An aspartate on a loop stood out at this site, a negative charge beside a largely hydrophobic surface of helices and strands. The site belonged to an NlpC/P60 domain-containing protein from a Candidatus Saccharibacteria bacterium, and the binder was a 74-residue minibinder. Binding was never measured; every structure and effect described here came from prediction.

Target: MPSDIEQARLNGTNCYGLAALVCWHLFAQKLPRTMRGYEMFHDDRHFRRVDQEAPAVGDLVWLGYRGQERNVTSFIPQFNQFGWLQNWRDFPVNHVGIVASTDEADPLILHASQEKHGTTIEPLSVIQTAKRYAQQYARQRLRAA

Starting binder: MKVDEERIDEFEEFLRENADRPLTDDEREFLREQLRGLSRTESAIFLLFLQLTDPDAALSELLRVFERRRAARA

The two are predicted to dock like this:
Amino acid sequence: MPSDIEQARLNGTNCYGLAALVCWHLFAQKLPRTMRGYEMFHDDRHFRRVDQEAPAVGDLVWLGYRGQERNVTSFIPQFNQFGWLQNWRDFPVNHVGIVASTDEADPLILHASQEKHGTTIEPLSVIQTAKRYAQQYARQRLRAA
Amino acid sequence: MKVDEERIDEFEEFLRENADRPLTDDEREFLREQLRGLSRTESAIFLLFLQLTDPDAALSELLRVFERRRAARA
């Protein structure tokens, strides 16, 4: 077992750290060690938005608050026909997961869960709350088509 | 892209080395059948899940996921 995976198991990891482990170990995409979660969401060098096609296993899914969190008083989400957030640049993101399965309409997501006190796999609908109403998918640029 | 037998062997070896929860013969065969149905990326994500948490708890959760998936397809 690689040492960074072992350290994440022993010490825990947050949702951004988990996404970084997936990018490196599954897709050979090494993110800068200094990259913060918000920077990862806005990164166009390592990721592209998945907004013209269905999300696939291995894609990142970003979740965010309705407009009262972080003192954001006027964020009004705008969605395309696939449910993708069009005004994502202002999206008050607070969580990220990895699409683990798309076999069902309610995809399974690998994520670090505060509620479960660790890394788990659960349906997207379970992760979404009244406060996490929008999602935005991203795909690793080093990933084969 | 379907998981190959090498990936299935990785799952079983990891569980044998790291989990205290024994697998019955029926559970072992069920797990192998479900793993054969996964894509290469899907199986890598599930293996990473086992590696990143308590392997006994992760195994129990995976078996629940696979059982729900089988029931939904029936």

The binder's third helix lay across the hydrophobic surface, while Arg69 and Arg73 of its fourth formed salt bridges with that aspartate, target Asp103. Each round mutated the best binder so far, termed the reference.

## Round 1: position 52

Our model suggested that p.Leu52Met did not appreciably affect recognition of the target. In the third helix, Leu52 had rested against target Ile5 and Thr119; methionine reached Ala8, Leu18 and Leu21 instead. One hydrophobic fit apparently replaced another, and the reference stood.

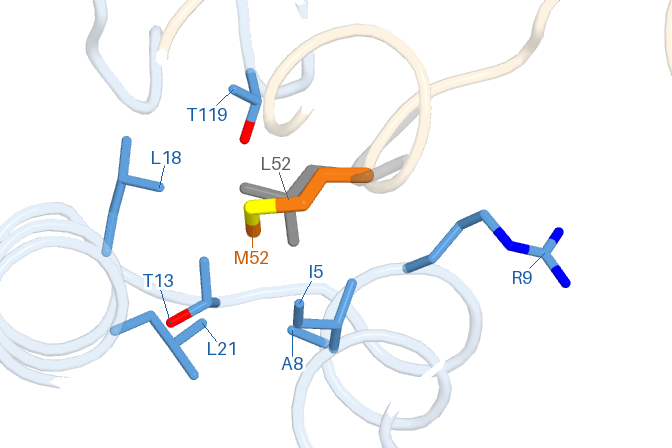
p.Leu52Met near target Ile5, Leu18 and Thr119, with the old side chain gray, the new orange and target residues blue. Dashes in these pictures mark polar contacts in a single prediction; the discussion ignores those that don't recur across predictions.

## Round 2: position 52

Following p.Leu52Phe, the binder was predicted to bind more weakly. The ring kept leucine's partners and added target Ala8, Leu18 and Leu21, but binder Leu48 lost target Ile5. A rigid ring may have disturbed neighbouring packing where flexible methionine had not.

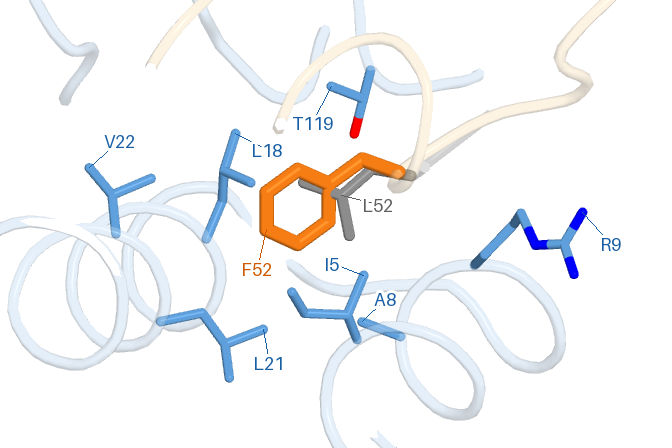
p.Leu52Phe among target Ile5, Ala8, Leu18 and Leu21.

## Round 3: positions 41 and 53

Once p.Thr41Arg and p.Thr53Ala were introduced, the modelled interaction strengthened, and this variant became the reference. Arginine met target Phe27 and Val57 as threonine had, while loop residue 53 still only grazed target Arg9 and Thr119. Binder Glu42 and Phe46 gained packing against target Ser101 and Ala100, respectively. The helix may have seated better, but neither mutation could be credited alone.

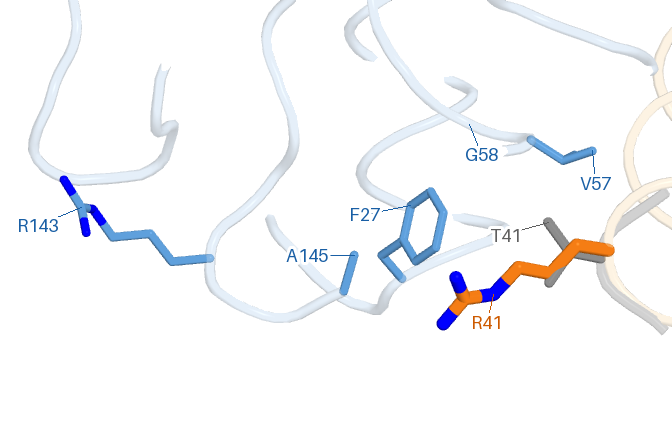
p.Thr41Arg beside target Phe27 and Val57.

## Round 4: position 49

Our model suggested that p.Phe49Tyr enhanced recognition, and it was carried forward. Both rings lay on target strand residues Leu110, Thr119, Thr120 and Ile121. A hydroxyl might suit this partly polar patch, although the unchanged contacts did not explain the gain.

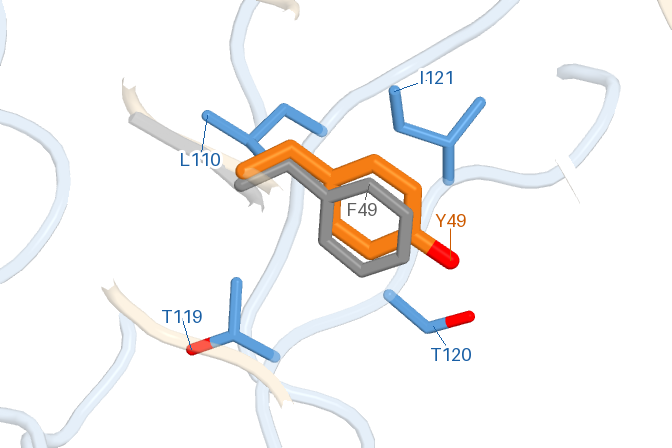
p.Phe49Tyr against target Leu110, Thr119, Thr120 and Ile121.

## Round 5: positions 51 and 52

Following p.Gln51Ala and p.Leu52Val, predicted binding was far weaker. Gln51 had packed against target Met1, which alanine scarcely reached. Leu52 in this reference touched target Ile5, Ala8, Leu21 and Thr119; valine retained only Thr119. Binder Arg69 also lost its bonds to target Ser101 and Glu104. Either shortening could have been responsible.

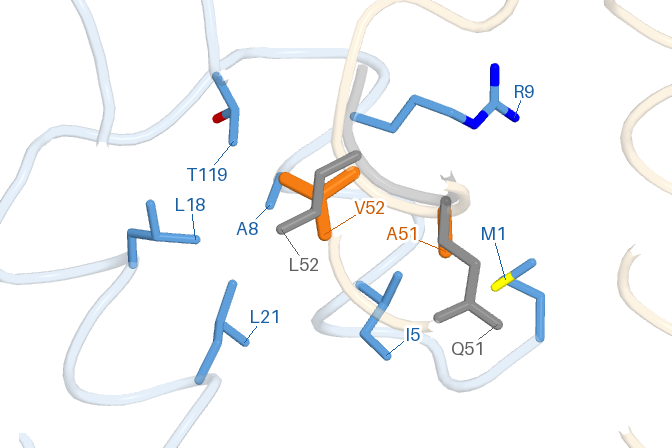
p.Gln51Ala and p.Leu52Val near target Met1, Ile5 and Thr119.

## Round 6: positions 18 and 52

Once p.Asn18His and p.Leu52Val were introduced, the computed interaction persisted essentially unaltered, and neither was retained. In the first helix, histidine, like asparagine, only skimmed the target. Valine again kept just Thr119, while binder Phe14 and Ala53 gained target Met1 and Thr119, respectively. Valine thus seemed tolerable, casting suspicion on p.Gln51Ala.

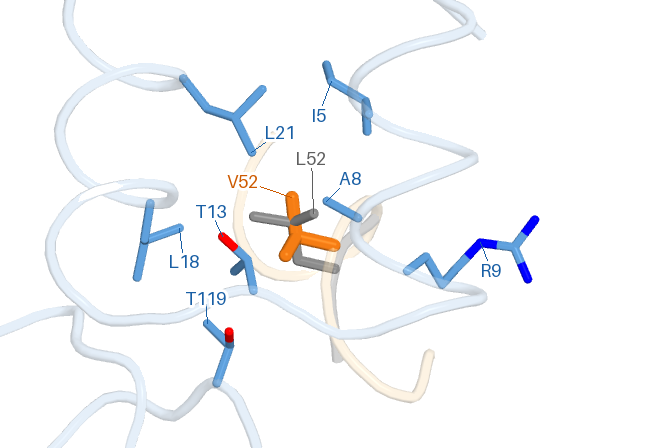
p.Leu52Val near target Ile5, Leu21 and Thr119.

## Round 7: positions 44 and 45

Our model suggested that p.Ala44Pro with p.Ile45Phe severely hindered recognition. Proline kept alanine's contact with target Leu26. Phenylalanine retained Leu26 and Ala100, lost Leu110, and spread onto Phe27, Val57, Gly58 and Ile98, while binder Arg41 lost Phe27. Proline may have strained the helix, or the ring crowded its neighbours.

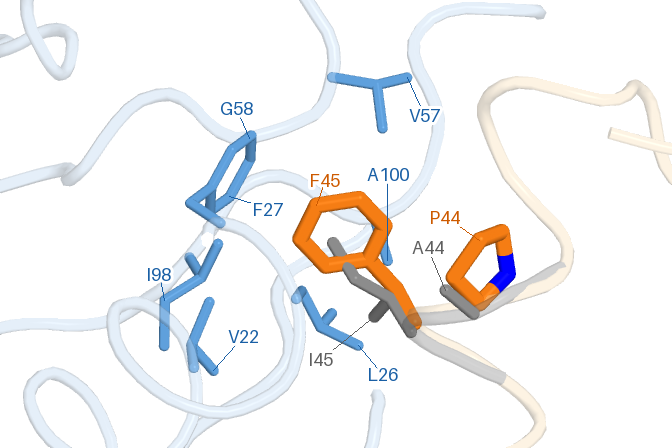
p.Ala44Pro and p.Ile45Phe near target Leu26, Phe27 and Ala100.

## Round 8: position 51

Following p.Gln51Ala alone, the binder was expected to bind far more weakly, enough to account for round 5. Packing against target Met1 faded, binder Leu52 lost target Leu21, and binder Glu42 and Arg69 lost their hydrogen bonds to target Ser101. These distant losses implied that glutamine helped position the whole helix.

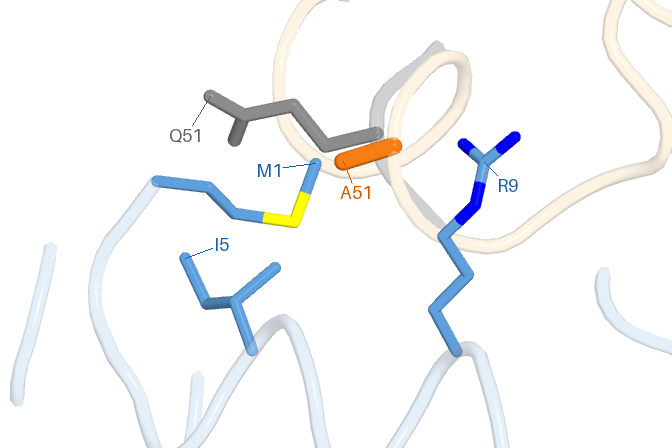
p.Gln51Ala near target Met1, Ile5 and Arg9.

## Round 9: positions 48 and 69

Once p.Leu48Tyr and p.Arg69Asn were introduced, the predicted interaction weakened sharply, leaving no reliable binding arrangement. Leu48 had fitted against target Ile5 and Val22, and Arg69 had bonded to Ser101, Asp103 and Glu104. Tyrosine may have been too bulky, and neutral asparagine could not supply salt bridges.

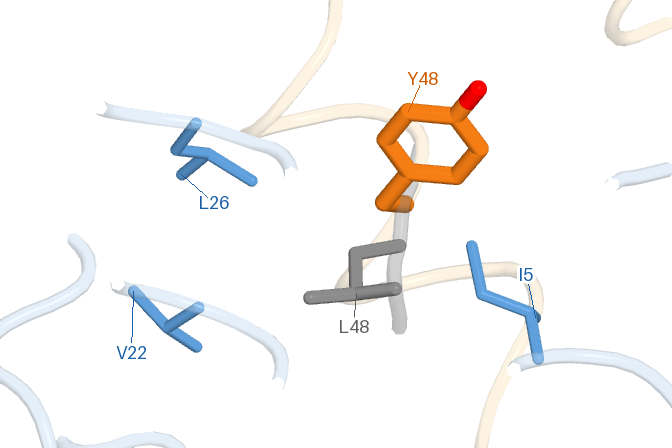
p.Leu48Tyr, overlaid on the earlier pose, near target Ile5, Val22 and Leu26.

## Round 10: positions 41 and 49

Our model suggested that the reversions p.Arg41Thr and p.Tyr49Phe greatly hindered recognition. Both positions kept their partners, but binder Arg69 lost packing against target Asp103, and binder Glu42 approached that like charge. Losing tyrosine probably contributed, given round 4; arginine's share remained unresolved.

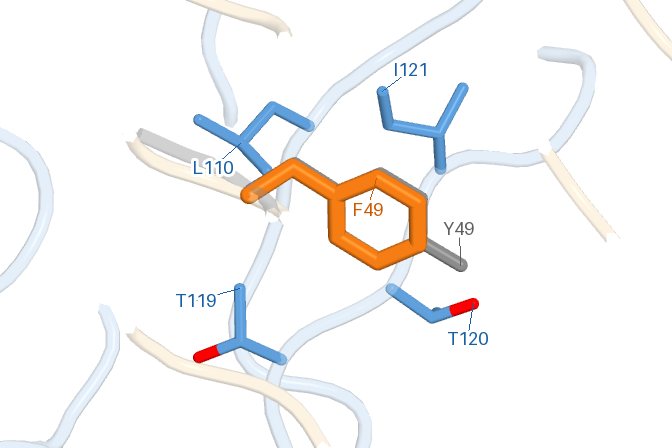
p.Tyr49Phe against target Leu110, Thr119, Thr120 and Ile121.

## Round 11: positions 51 and 73

Following p.Gln51Met and p.Arg73Ala, modelled binding was weaker. Residue 51 moved from target Met1 to Ile5, and alanine forfeited the salt bridge to target Asp103. Both hydrogen bonds to target Ser101 disappeared, as in round 8, so the lost charge was not necessarily the cause.

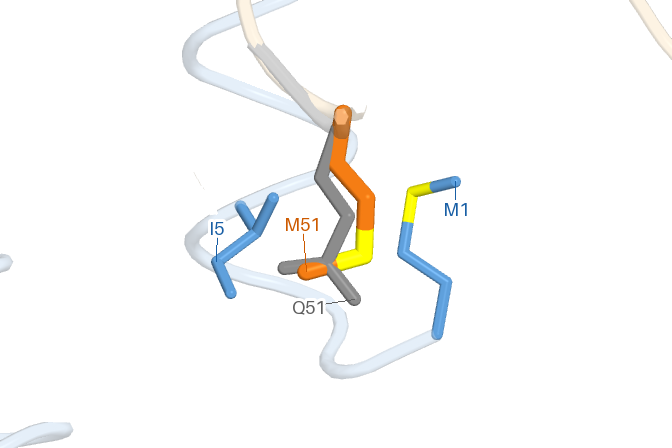
p.Gln51Met near target Met1 and Ile5.

## Round 12: positions 42 and 49

Once p.Glu42Arg and p.Tyr49Asp were introduced, the computed interaction weakened drastically, and the binder could not be placed with confidence. Glu42 had hydrogen-bonded to target Ser101, and Tyr49 had covered Leu110 and Ile121. Reversing one charge, or setting another against hydrophobic residues, could each have been costly.

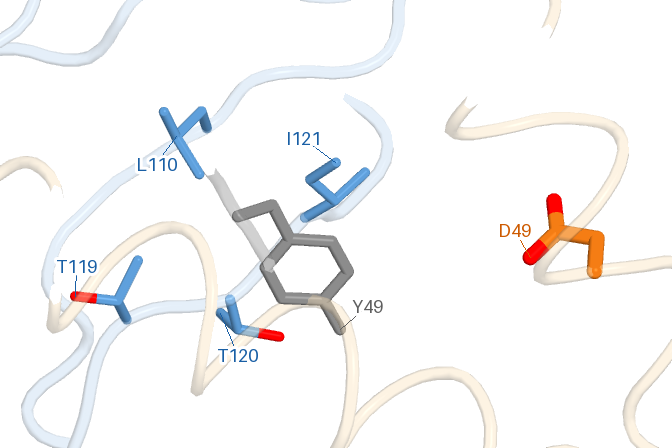
p.Tyr49Asp, overlaid on the earlier pose, near target Leu110 and Ile121.

## Round 13: position 61

Our model suggested that p.Glu61Asn left recognition largely unaffected, so it was not adopted. This fourth-helix glutamate had hardly met target Ile121, whereas asparagine hydrogen-bonded to its backbone and to Thr120. Binder Arg68 gained a salt bridge to target Asp106, but Arg69 lost Glu104 and Leu52 lost Leu21. Gains and losses apparently cancelled.

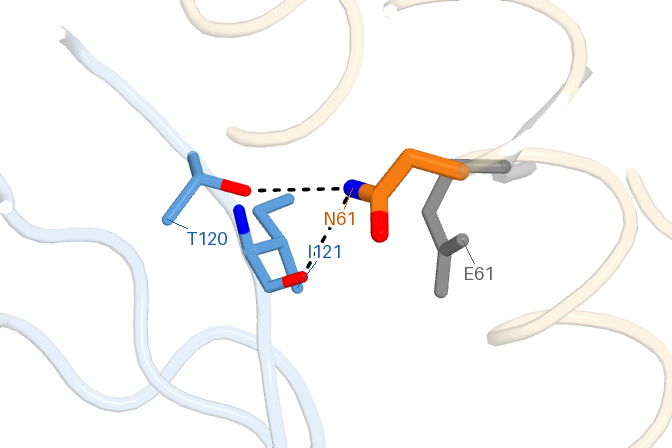
p.Glu61Asn beside target Thr120 and Ile121.

## Round 14: positions 41 and 53

Following p.Arg41Tyr and p.Ala53Tyr, predicted binding was much weaker. Tyr41 kept target Phe27 but lost Val57, and Tyr53 merely brushed Arg9, His117 and Thr119. The binder shifted, breaking the bonds from its Glu42 to Ser101 and its Arg69 to Glu104. Either ring may have displaced it.

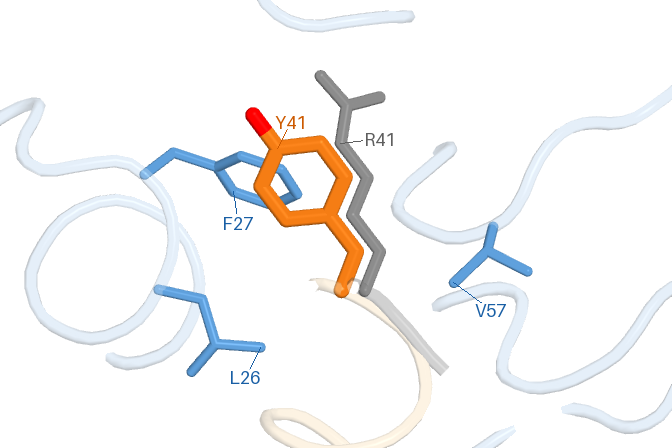
p.Arg41Tyr near target Leu26, Phe27 and Val57.

## Round 15: position 42

Once p.Glu42Ala was introduced, the modelled interaction weakened greatly. Alanine touched target Val57 but could not replace glutamate's hydrogen bond to Ser101, and binder Arg69 lost its own bond to that serine. Glutamate therefore seemed to organise this polar cluster, despite the acidic target loop nearby.

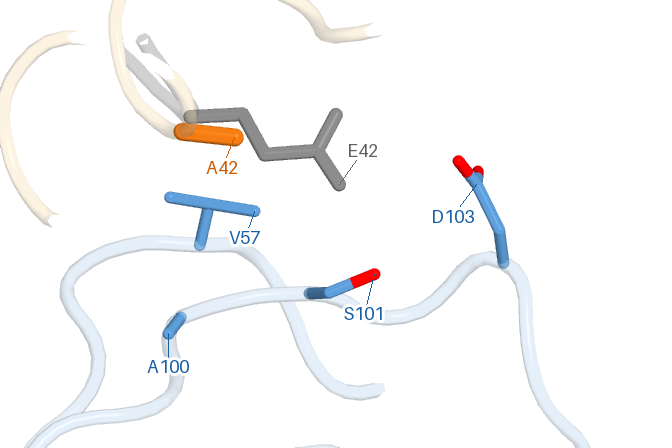
p.Glu42Ala near target Val57, Ser101 and Asp103.

## Round 16: positions 41 and 45

Our model suggested that p.Arg41Leu with p.Ile45Trp severely hindered recognition, yielding no dependable pose. Arg41 had lain against target Phe27 and Val57, and Ile45 against Leu26, Ala100 and Leu110. As in round 7, an aromatic residue may have overfilled position 45, though it was never tested alone.

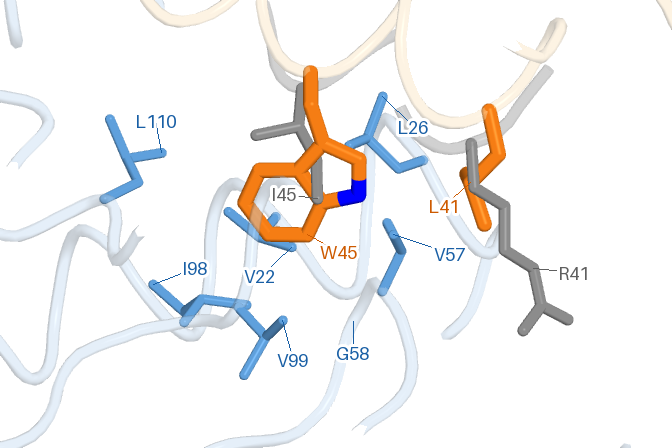
p.Arg41Leu and p.Ile45Trp, with target Leu26, Val57 and Leu110.

## Round 17: positions 46 and 51

Following p.Phe46Ala and p.Gln51Asn, the binder was predicted to bind far more weakly. Alanine abandoned phenylalanine's packing against target Ala100 and Ile121. Asparagine exchanged target Met1 for Ile5 and a backbone hydrogen bond with Arg9. That bond evidently did not offset the loss of the ring, the glutamine, or both.

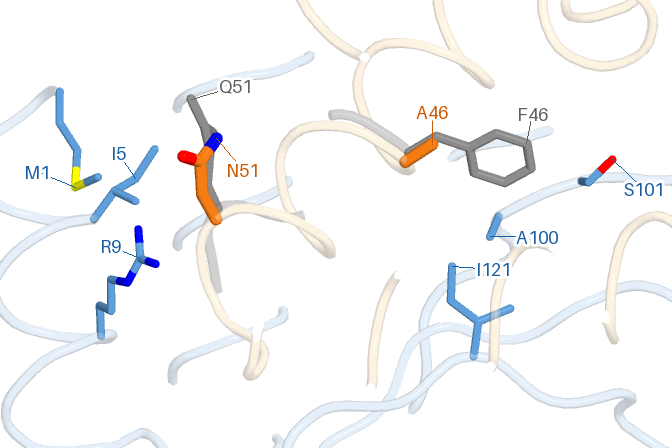
p.Phe46Ala and p.Gln51Asn, with target Met1, Arg9, Ala100 and Ile121.

## Round 18: positions 48 and 51

Once p.Leu48Tyr and p.Gln51Phe were introduced, the computed interaction weakened sharply, and no trustworthy complex emerged. Two rings on adjacent helical turns may have crowded target Met1, Ile5 and Val22, where glutamine and leucine had fitted. Tyr48 also featured in round 9, but was never isolated.

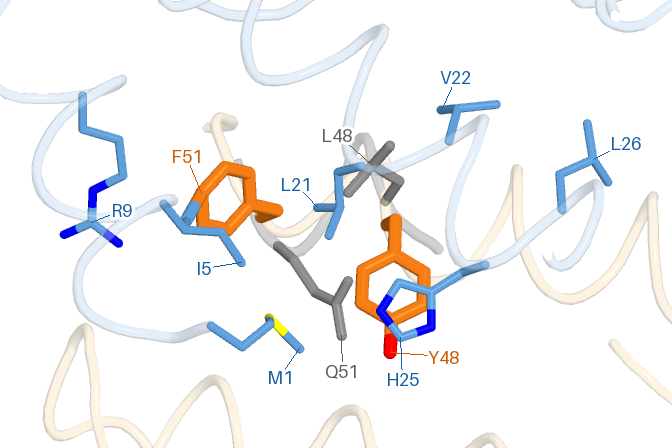
p.Leu48Tyr and p.Gln51Phe, with target Met1, Ile5 and Val22.

## What the predictions favored

The best design overall was the round 4 reference, which carried p.Thr41Arg, p.Phe49Tyr and p.Thr53Ala and had a confidently predicted interface.

Final binder: MKVDEERIDEFEEFLRENADRPLTDDEREFLREQLRGLSRRESAIFLLYLQLADPDAALSELLRVFERRRAARA

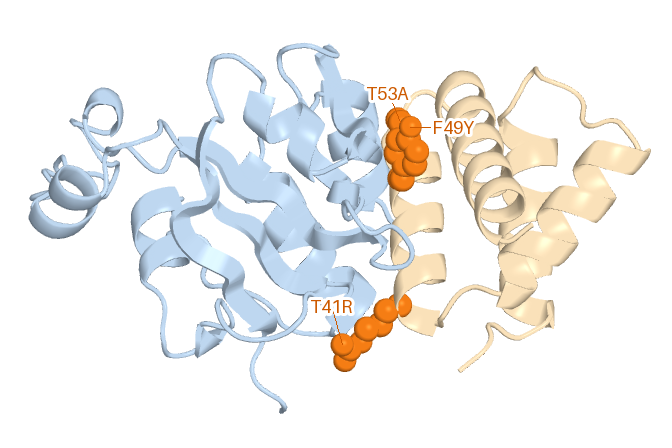
The final complex, with the target pale blue, the binder pale orange and side chains differing from the start as orange spheres.

The predictions favored a third helix with small Ala44 and aliphatic Ile45 and Leu48 against the hydrophobic surface around target Leu26, and aromatic Phe46 and Tyr49 over the strands around Ile121. Arg41 with Ala53 was favored as a pair, and position 52 tolerated aliphatic alternatives to leucine.

Among polar residues, single mutations supported Gln51 against target Met1 and Glu42 bonded to Ser101. Arg69 and Arg73 complemented target Asp103, although neither was tested alone.

The predictions argued against alanine at 42 or 51 and phenylalanine at 52. Less certainly, because the mutations were paired, they disfavored proline at 44, aromatic residues at 41, 45, 48, 51 or 53, alanine at 46 and aspartate at 49. Keeping the helix seated and the Ser101 hydrogen bonds intact appeared to matter more than adding contacts.